Fitting a nanobody to a mixed hydrophobic and charged surface on a Bacteroides caccae ATPase

A protein surface that mixes oily side chains with charged ones poses a chemical dilemma. Covering the nonpolar groups releases ordered water, but covering a charge is costly unless the binder supplies a polar partner. A largely helical site on a predicted AAA-ATPase from Bacteroides caccae presents this problem. Every structure and every effect on binding described here is a computational prediction, not a measurement.

The target sequence, possibly a single domain of the protein, is: MEKLEKDWVKYPVLHLDLNTEKYDIPESLENKLNGALVEWEKMYGAESSGKSLAMRFEGIIKRACRQEGQRVVILVEEYDKPMLQAIGDDALQKSFRNTLEAFYGALKS

The starting binder is a nanobody of 122 residues: QVQLVESGGGLVQAGGSLRLSCAASGRTFSIAIMGWFRQAPGKERDIVAAITWRRGSTYYADSVKGRFTISRDNAKNTVYLQMNSLKPEDTAVYYCNAMTFYPDSAKWDDSWGQGTQVTVSS

The predicted pose of the binder on its target:
């Protein structure tokens, strides 16, 4: 095996900062996630319409990986903020839990 | 699994103070939020206060703002509720709650303690 040159490898980073939104209705979380997806789609392309938030996220990850030749790093800041803000509202907390679990499920593909 | 043990409840006169403790054990590395809920007889369990584990951001129910303080000691996996200026309407069983997030399965889970009685006499 030939000696490999030692380089600093730069990974593509998808950064989601959940700190910038007030999470008081189900749409507030969904809109925040959609906004992030729209920005990432500008960078890595989009697929045809009609896909769920999770499907769009998965597609972005795959395209970023192909384009950069590296595994994608997902950085989520304040990941607990929607759940904290909903903690006194059982229905809202269940909604946010379902949305986040579905969205993060894209990371398993 | 996360197990939670509350302590510090008791009988106190109105205007008095109590400090509740909740020690977590088990898979504590997955804890995202800890909090205190309370339940008076015949009523639903209501949020009192919560704190995020990593950054220490807090939430307080309006009925306790300015009187109760939630805090944490991450090294001991313990959360505290300092209750000052207690009122008879604060009488309830207080339950510790931990919300955990498991990135590998993308699942949120809840753990609950057995509760500790707080009784505030007039």
């Amino acid at each position: 095996m030939e000696k490999l040159e030692k380089d600093w490898v730069k990974y593509p980073v998808l950064h989601l900062d959940l700190n910038t939104e007030k999470y008081d209705i189900p749409e507030s979380l969904e809109n925040k996630l959609n906004g992030a997806l729209v920005e990432w789609e500008k960078m890595y392309g989009a697929e045809s319409s009609g896909k769920s938030l999770a499907m769009r996220f998965e597609g972005i990850i795959k395209r970023a990986c192909r384009q950069e030749g590296q595994r994608v790093v997902i950085l989520v800041e304040e990941y607990d903020k929607p759940m904290l803000q909903a903690i006194g509202d059982d229905a809202l907390q269940k909604s946010f839990r379902n949305t986040l679990e579905a969205f993060y499920g894209a990371l398993k593909s | 699994q996360v197990q939670l043990v509350e302590s510090g409840g008791g009988l106190v006169q109105a205007g008095g103070s109590l400090r509740l403790s909740c020690a977590a054990s088990g898979r504590t590395f997955s804890i995202a939020i800890m909090g205190w809920f309370r339940q008076a007889p015949g009523k639903e369990r209501d949020i009192v206060a919560a704190i995020t584990w990593r950054r220490g951001s807090t939430y307080y129910a309006d009925s306790v703002k300015g009187r109760f303080t939630i805090s944490r000691d991450n090294a001991k996996n313990t959360v505290y509720l300092q209750m000052n200026s207690l009122k008879p309407e604060d009488t309830a069983v207080y339950y510790c709650n931990a919300m955990t997030f498991y990135p590998d399965s993308a699942k949120w889970d809840d753990s609950w303690g057995q509760g500790t009685q707080v009784t505030v006499s007039s």

Residues are numbered sequentially along each chain, not by an antibody convention. The nanobody meets the target mainly through its three variable loops, CDR1, CDR2 and CDR3. Each variant is made from the best design so far, called the incumbent, and compared with it. All mutations are in the binder.

Incorporating T52A and K107Q together is predicted to leave affinity about the same. In CDR2, Thr52 rests against the target's Asp80 and Leu84, which the shorter alanine only grazes. In CDR3, lysine and glutamine at 107 both lie at the fringe of target Glu101. Binder Ala32 and Ile47 also lose some packing, so the model apparently tolerates a little loosening here. The starting design remains the incumbent.

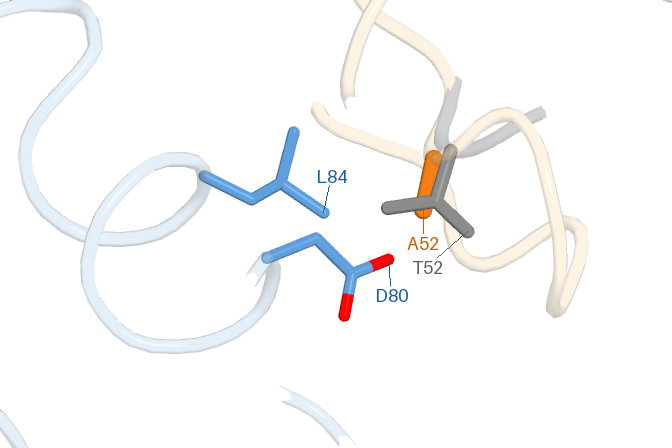
T52A is shown beside target Asp80 and Leu84, with the old side chain in gray, the new one in orange and the target's residues in blue. In every panel, a dashed line is a polar contact in that particular model; the text goes by what most predictions agree on, which may be fewer bonds.

Swapping in I33F is expected to make the nanobody a stronger binder. This CDR1 isoleucine lies against the target's Asp80, Met83 and Leu84. Phenylalanine keeps the methionine and leucine but trades the aspartate for Ile87, giving it wholly nonpolar partners. That better match plausibly outweighs the contacts that binder Thr52 and Met99 give up nearby. I33F is carried forward.

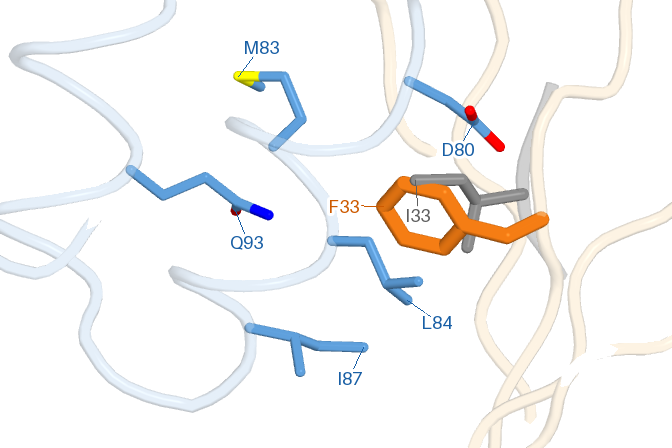
I33F is shown with target Asp80, Met83, Leu84, Ile87 and Gln93.

The S57D mutant looks like a draw in the model. Neither serine nor aspartate at this CDR2 position makes lasting contact with the target, so the added charge presumably stays in water. The incumbent stands.

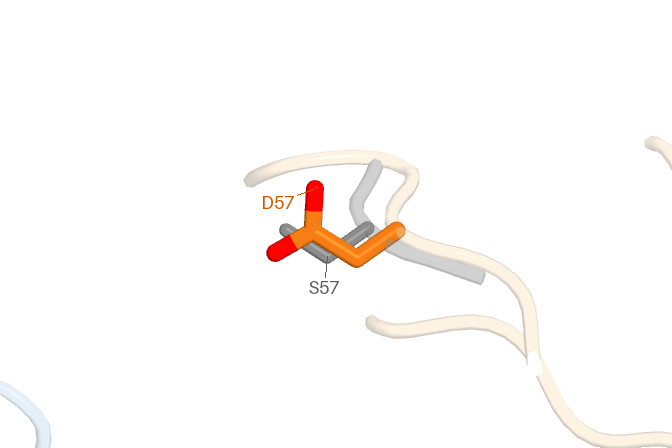
S57D is shown with no target residue near enough to be drawn.

With S105T, predicted binding persists essentially unchanged. Ser105 in CDR3 only brushes the target's Lys108, whereas the threonine variant forms a backbone hydrogen bond to it. A modelled bond need not bring a net gain, perhaps because it merely replaces one to water. Serine stays.

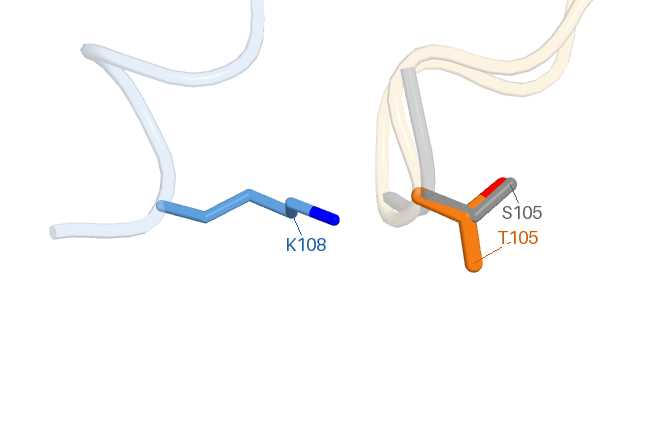
S105T is shown beside target Lys108.

In the variant combining A32H and M99E, computed recognition of the target is far poorer. Ala32 in CDR1 had been touching target Tyr79, and Met99 in CDR3 target Met83, but the model now finds no reliable way to seat the nanobody. Histidine may crowd a tight space, and glutamate may put a charge against a nonpolar surface. Either could be responsible, and both are discarded.

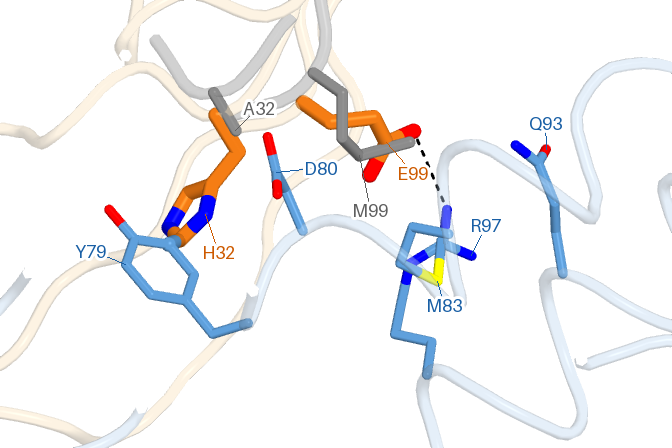
A32H and M99E are shown with target Tyr79, Asp80, Met83, Gln93 and Arg97.

Introducing F33N is predicted to reduce affinity sharply. The phenylalanine covers the target's Met83, Leu84 and Ile87, while with asparagine no convincing bound arrangement emerges. A small polar amide is probably a poor cover for such an oily patch. Phe33 is retained.

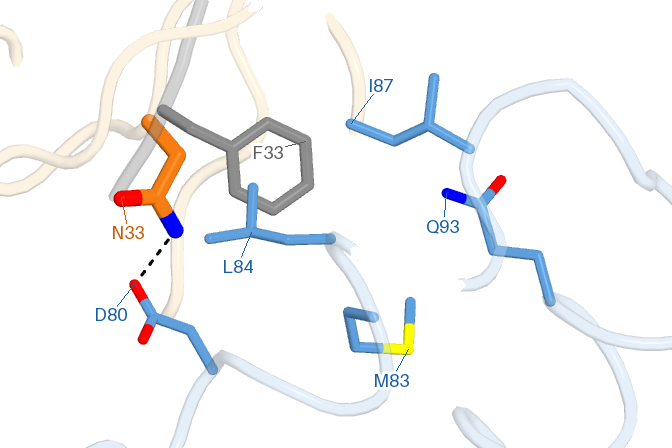
F33N is shown with target Asp80, Met83, Leu84, Ile87 and Gln93.

Substituting F33Y and P103W together yields a stronger binder in the model. Tyr33 gives up the target's Met83 but keeps Leu84 and Ile87 and adds a hydrogen bond to Gln93, as befits a nonpolar ring with a polar tip. In CDR3, Pro103 had no consistent partner, whereas tryptophan lays its broad indole against target Tyr79, Tyr104 and Leu107. Binder Ala32 and Ala106 also gain contact with target Asp80 and Lys108, respectively. Both mutations make chemical sense, but their shares of the gain cannot be separated. The double mutant becomes the incumbent.

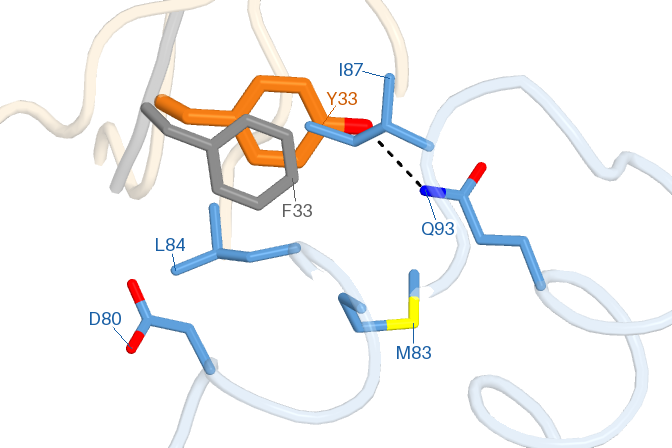
F33Y is shown with target Asp80, Met83, Leu84, Ile87 and Gln93.

On this background, S105T appears to make no real difference to predicted binding. This time serine has the backbone hydrogen bond to target Lys108 and threonine only skims it, while binder Ala106 slips away from the same lysine. Losing the bond seems to matter as little as gaining it did. The incumbent is kept.

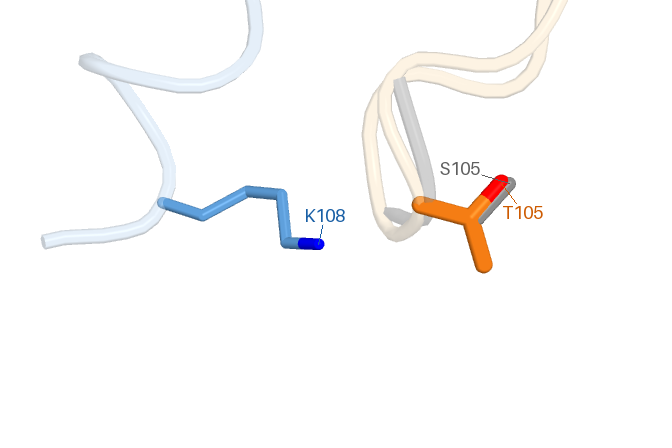
S105T is shown next to target Lys108.

With D109E, computed binding improves. Asp109 in CDR3 has no regular contact with the target, and the longer glutamate just reaches Arg97. Elsewhere, binder Arg54 gains a salt bridge to target Asp80, and Ala50 takes over from Ile47 against target Ile87. Charge attraction or a small shift in seating may help, but the faint new contact at 109 hardly explains the result. Glu109 joins the incumbent.

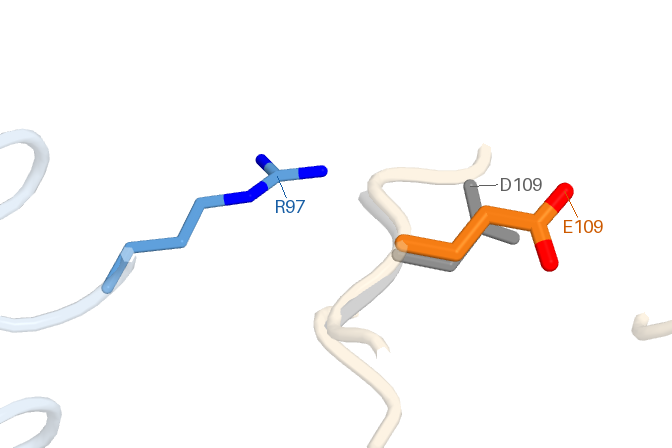
D109E is shown beside target Arg97.

In the variant carrying Y33V and D110E, predicted recognition is much poorer. Valine retains only the target's Leu84, losing Ile87 and the hydrogen bond to Gln93. In CDR3, Asp110 had a salt bridge with target Arg97, which glutamate barely reaches despite having the same charge, a reminder that ion pairs depend on geometry. Binder Arg54 also loses target Asp80, and Met99 loses Met83. Framework residues Phe37 and Ile47 move onto target Ile87 without making up the deficit. The blame cannot be apportioned, and neither mutation is kept.

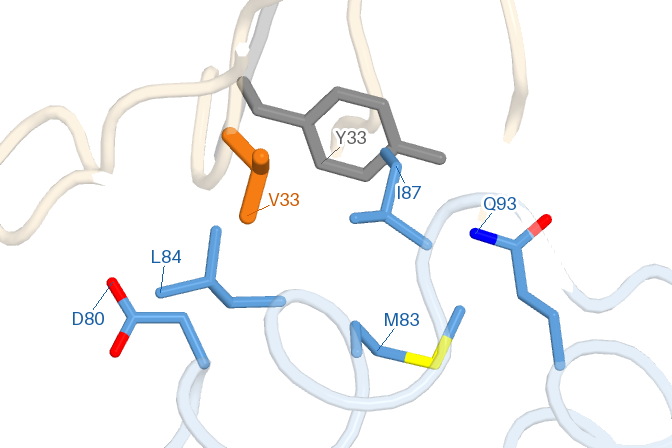
Y33V is shown with target Asp80, Met83, Leu84, Ile87 and Gln93.

Incorporating S105T alongside Glu109 is not expected to alter affinity appreciably. Threonine again turns a glancing contact with target Lys108 into a backbone hydrogen bond. This bond comes and goes with no evident consequence, so serine remains.

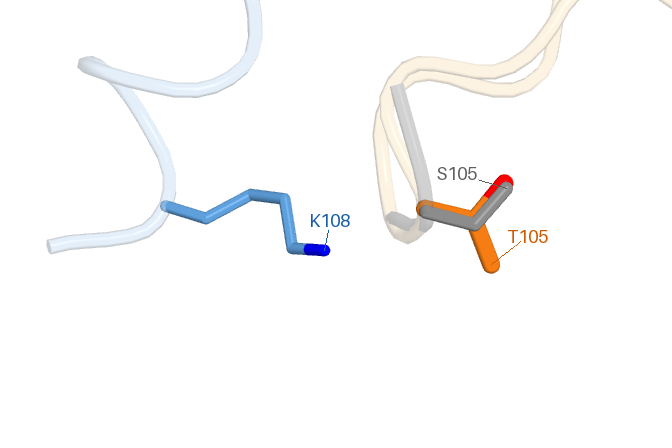
S105T is shown with target Lys108.

Swapping in W108M leaves a far weaker binder by prediction. Trp108 in CDR3 spans the target's Tyr79, Asp80, Met83, Arg97, Leu100 and Glu101, with backbone hydrogen bonds to Arg97 and Glu101. Methionine keeps much of this packing and picks up Tyr104, but loses Tyr79, Asp80 and the bond to Arg97. The salt bridge from binder Arg54 to target Asp80 also disappears. A slender, flexible chain probably cannot fill this space as a rigid indole does. Tryptophan stays.

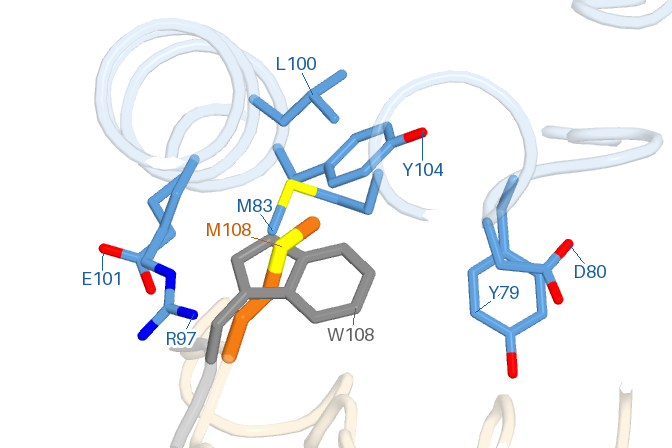
W108M is shown among target Tyr79, Asp80, Met83, Arg97, Leu100, Glu101 and Tyr104.

The Y33I mutant, which restores the original residue, looks like a step backward in the model. Isoleucine returns to the target's Asp80, Met83 and Leu84, abandoning Ile87 and Gln93, and binder Arg54 again parts from Asp80. With Trp103 present in both designs, the comparison shows that tyrosine is favored over isoleucine in its own right, probably for its reach. It does not rank tyrosine against phenylalanine. Tyr33 is retained.

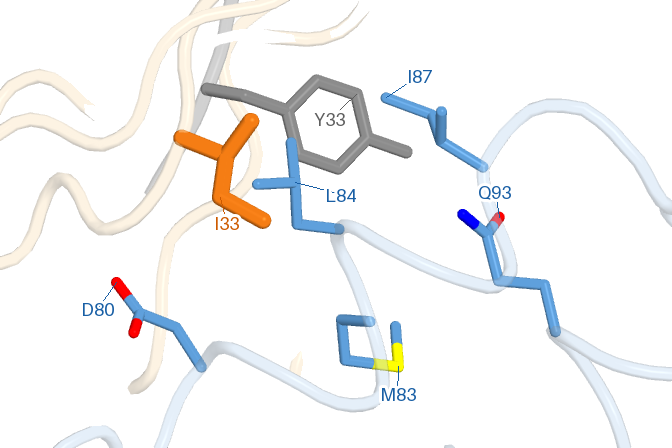
Y33I is shown with target Asp80, Met83, Leu84, Ile87 and Gln93.

With R55G, predicted binding deteriorates. Arg55 in CDR2 forms a salt bridge with Glu78 in a target loop, and glycine has no side chain to replace it. The missing ion pair is the simplest explanation, although glycine may also loosen the binder's loop. The incumbent stands.

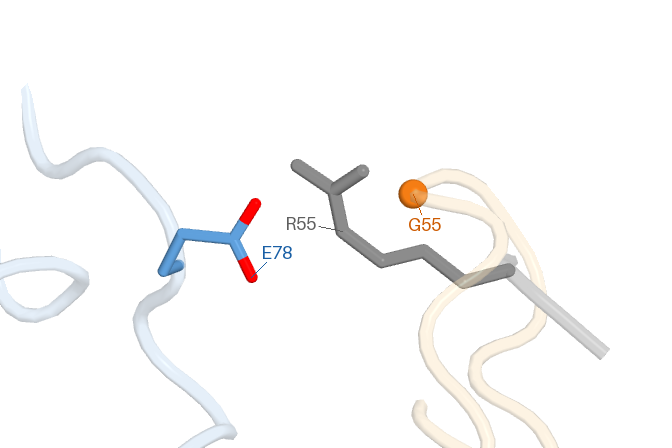
R55G is shown beside target Glu78.

In the variant pairing R54K with Y59R, both in CDR2, computed recognition is about as good as before. Arg54 bridges to the target's Glu78 and Asp80, whereas lysine only grazes Glu78. Tyr59 leans on target Ile87, while arginine lies along Gln85 and hydrogen bonds to the backbone of Leu84 and Gln85. The new bonds may offset the lost bridges, or neither change may matter much. The pair is not adopted.

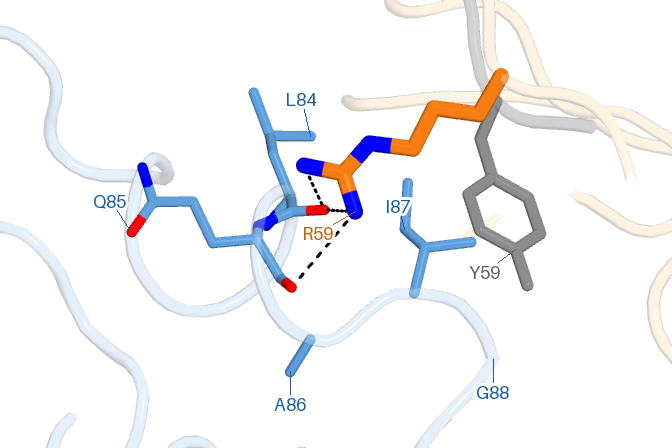
Y59R is shown with target Leu84, Gln85, Ala86, Ile87 and Gly88.

Introducing A32F is predicted to lower affinity severely. The small CDR1 alanine sits against target Asp80, and with phenylalanine in its place the model cannot settle on a trustworthy complex. The likeliest reading is that there is no room for a ring, which also fits the earlier variant containing histidine here. Alanine stays.

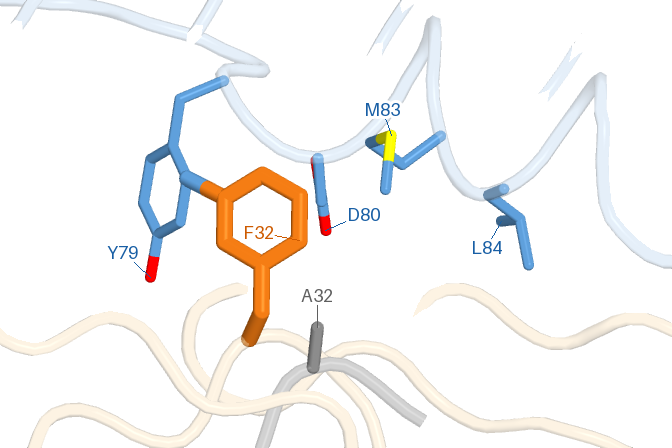
A32F is shown with target Tyr79, Asp80, Met83 and Leu84.

The best design overall carries I33Y, reached by way of phenylalanine, together with P103W and D109E. It is predicted to bind far better than the starting nanobody, and its interface is modelled with confidence.

Its sequence is: QVQLVESGGGLVQAGGSLRLSCAASGRTFSIAYMGWFRQAPGKERDIVAAITWRRGSTYYADSVKGRFTISRDNAKNTVYLQMNSLKPEDTAVYYCNAMTFYWDSAKWEDSWGQGTQVTVSS

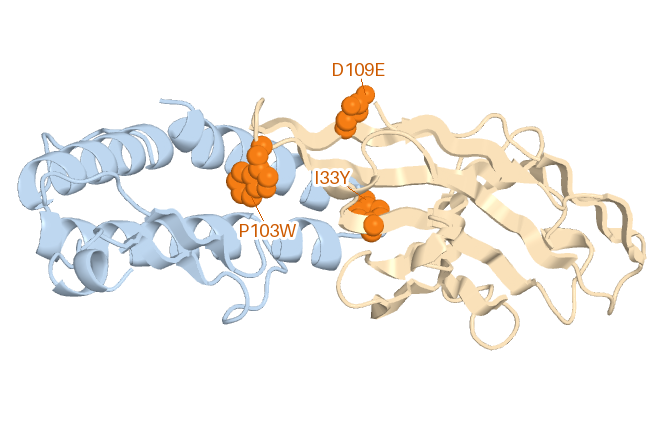
The final complex is shown with the target in pale blue, the binder in pale orange and the side chains that differ from the start as orange spheres.

For this target, the predictions favor large aromatic side chains over the nonpolar patches. Binder position 33 does best with a ring that reaches target Leu84 and Ile87, and tyrosine can also bond to Gln93. Position 108 favors tryptophan, spanning the target from Tyr79 and Met83 to Arg97 and Glu101. Trp103 joins Phe101 against target Tyr79 and Tyr104, although its benefit is seen only in combination.

Around these, the predictions favor complementary charges: binder Arg55 opposite target Glu78, and Glu109 near Arg97. Binder Asp110, paired with Arg97, and Met99, against Met83, are prudent to keep, though neither is tested alone. The mutations tried at 57 and 105 offer nothing. The changes to avoid are bulk at 32, a smaller or nonaromatic residue at 33, a slimmer side chain at 108 and removal of the arginine side chain at 55.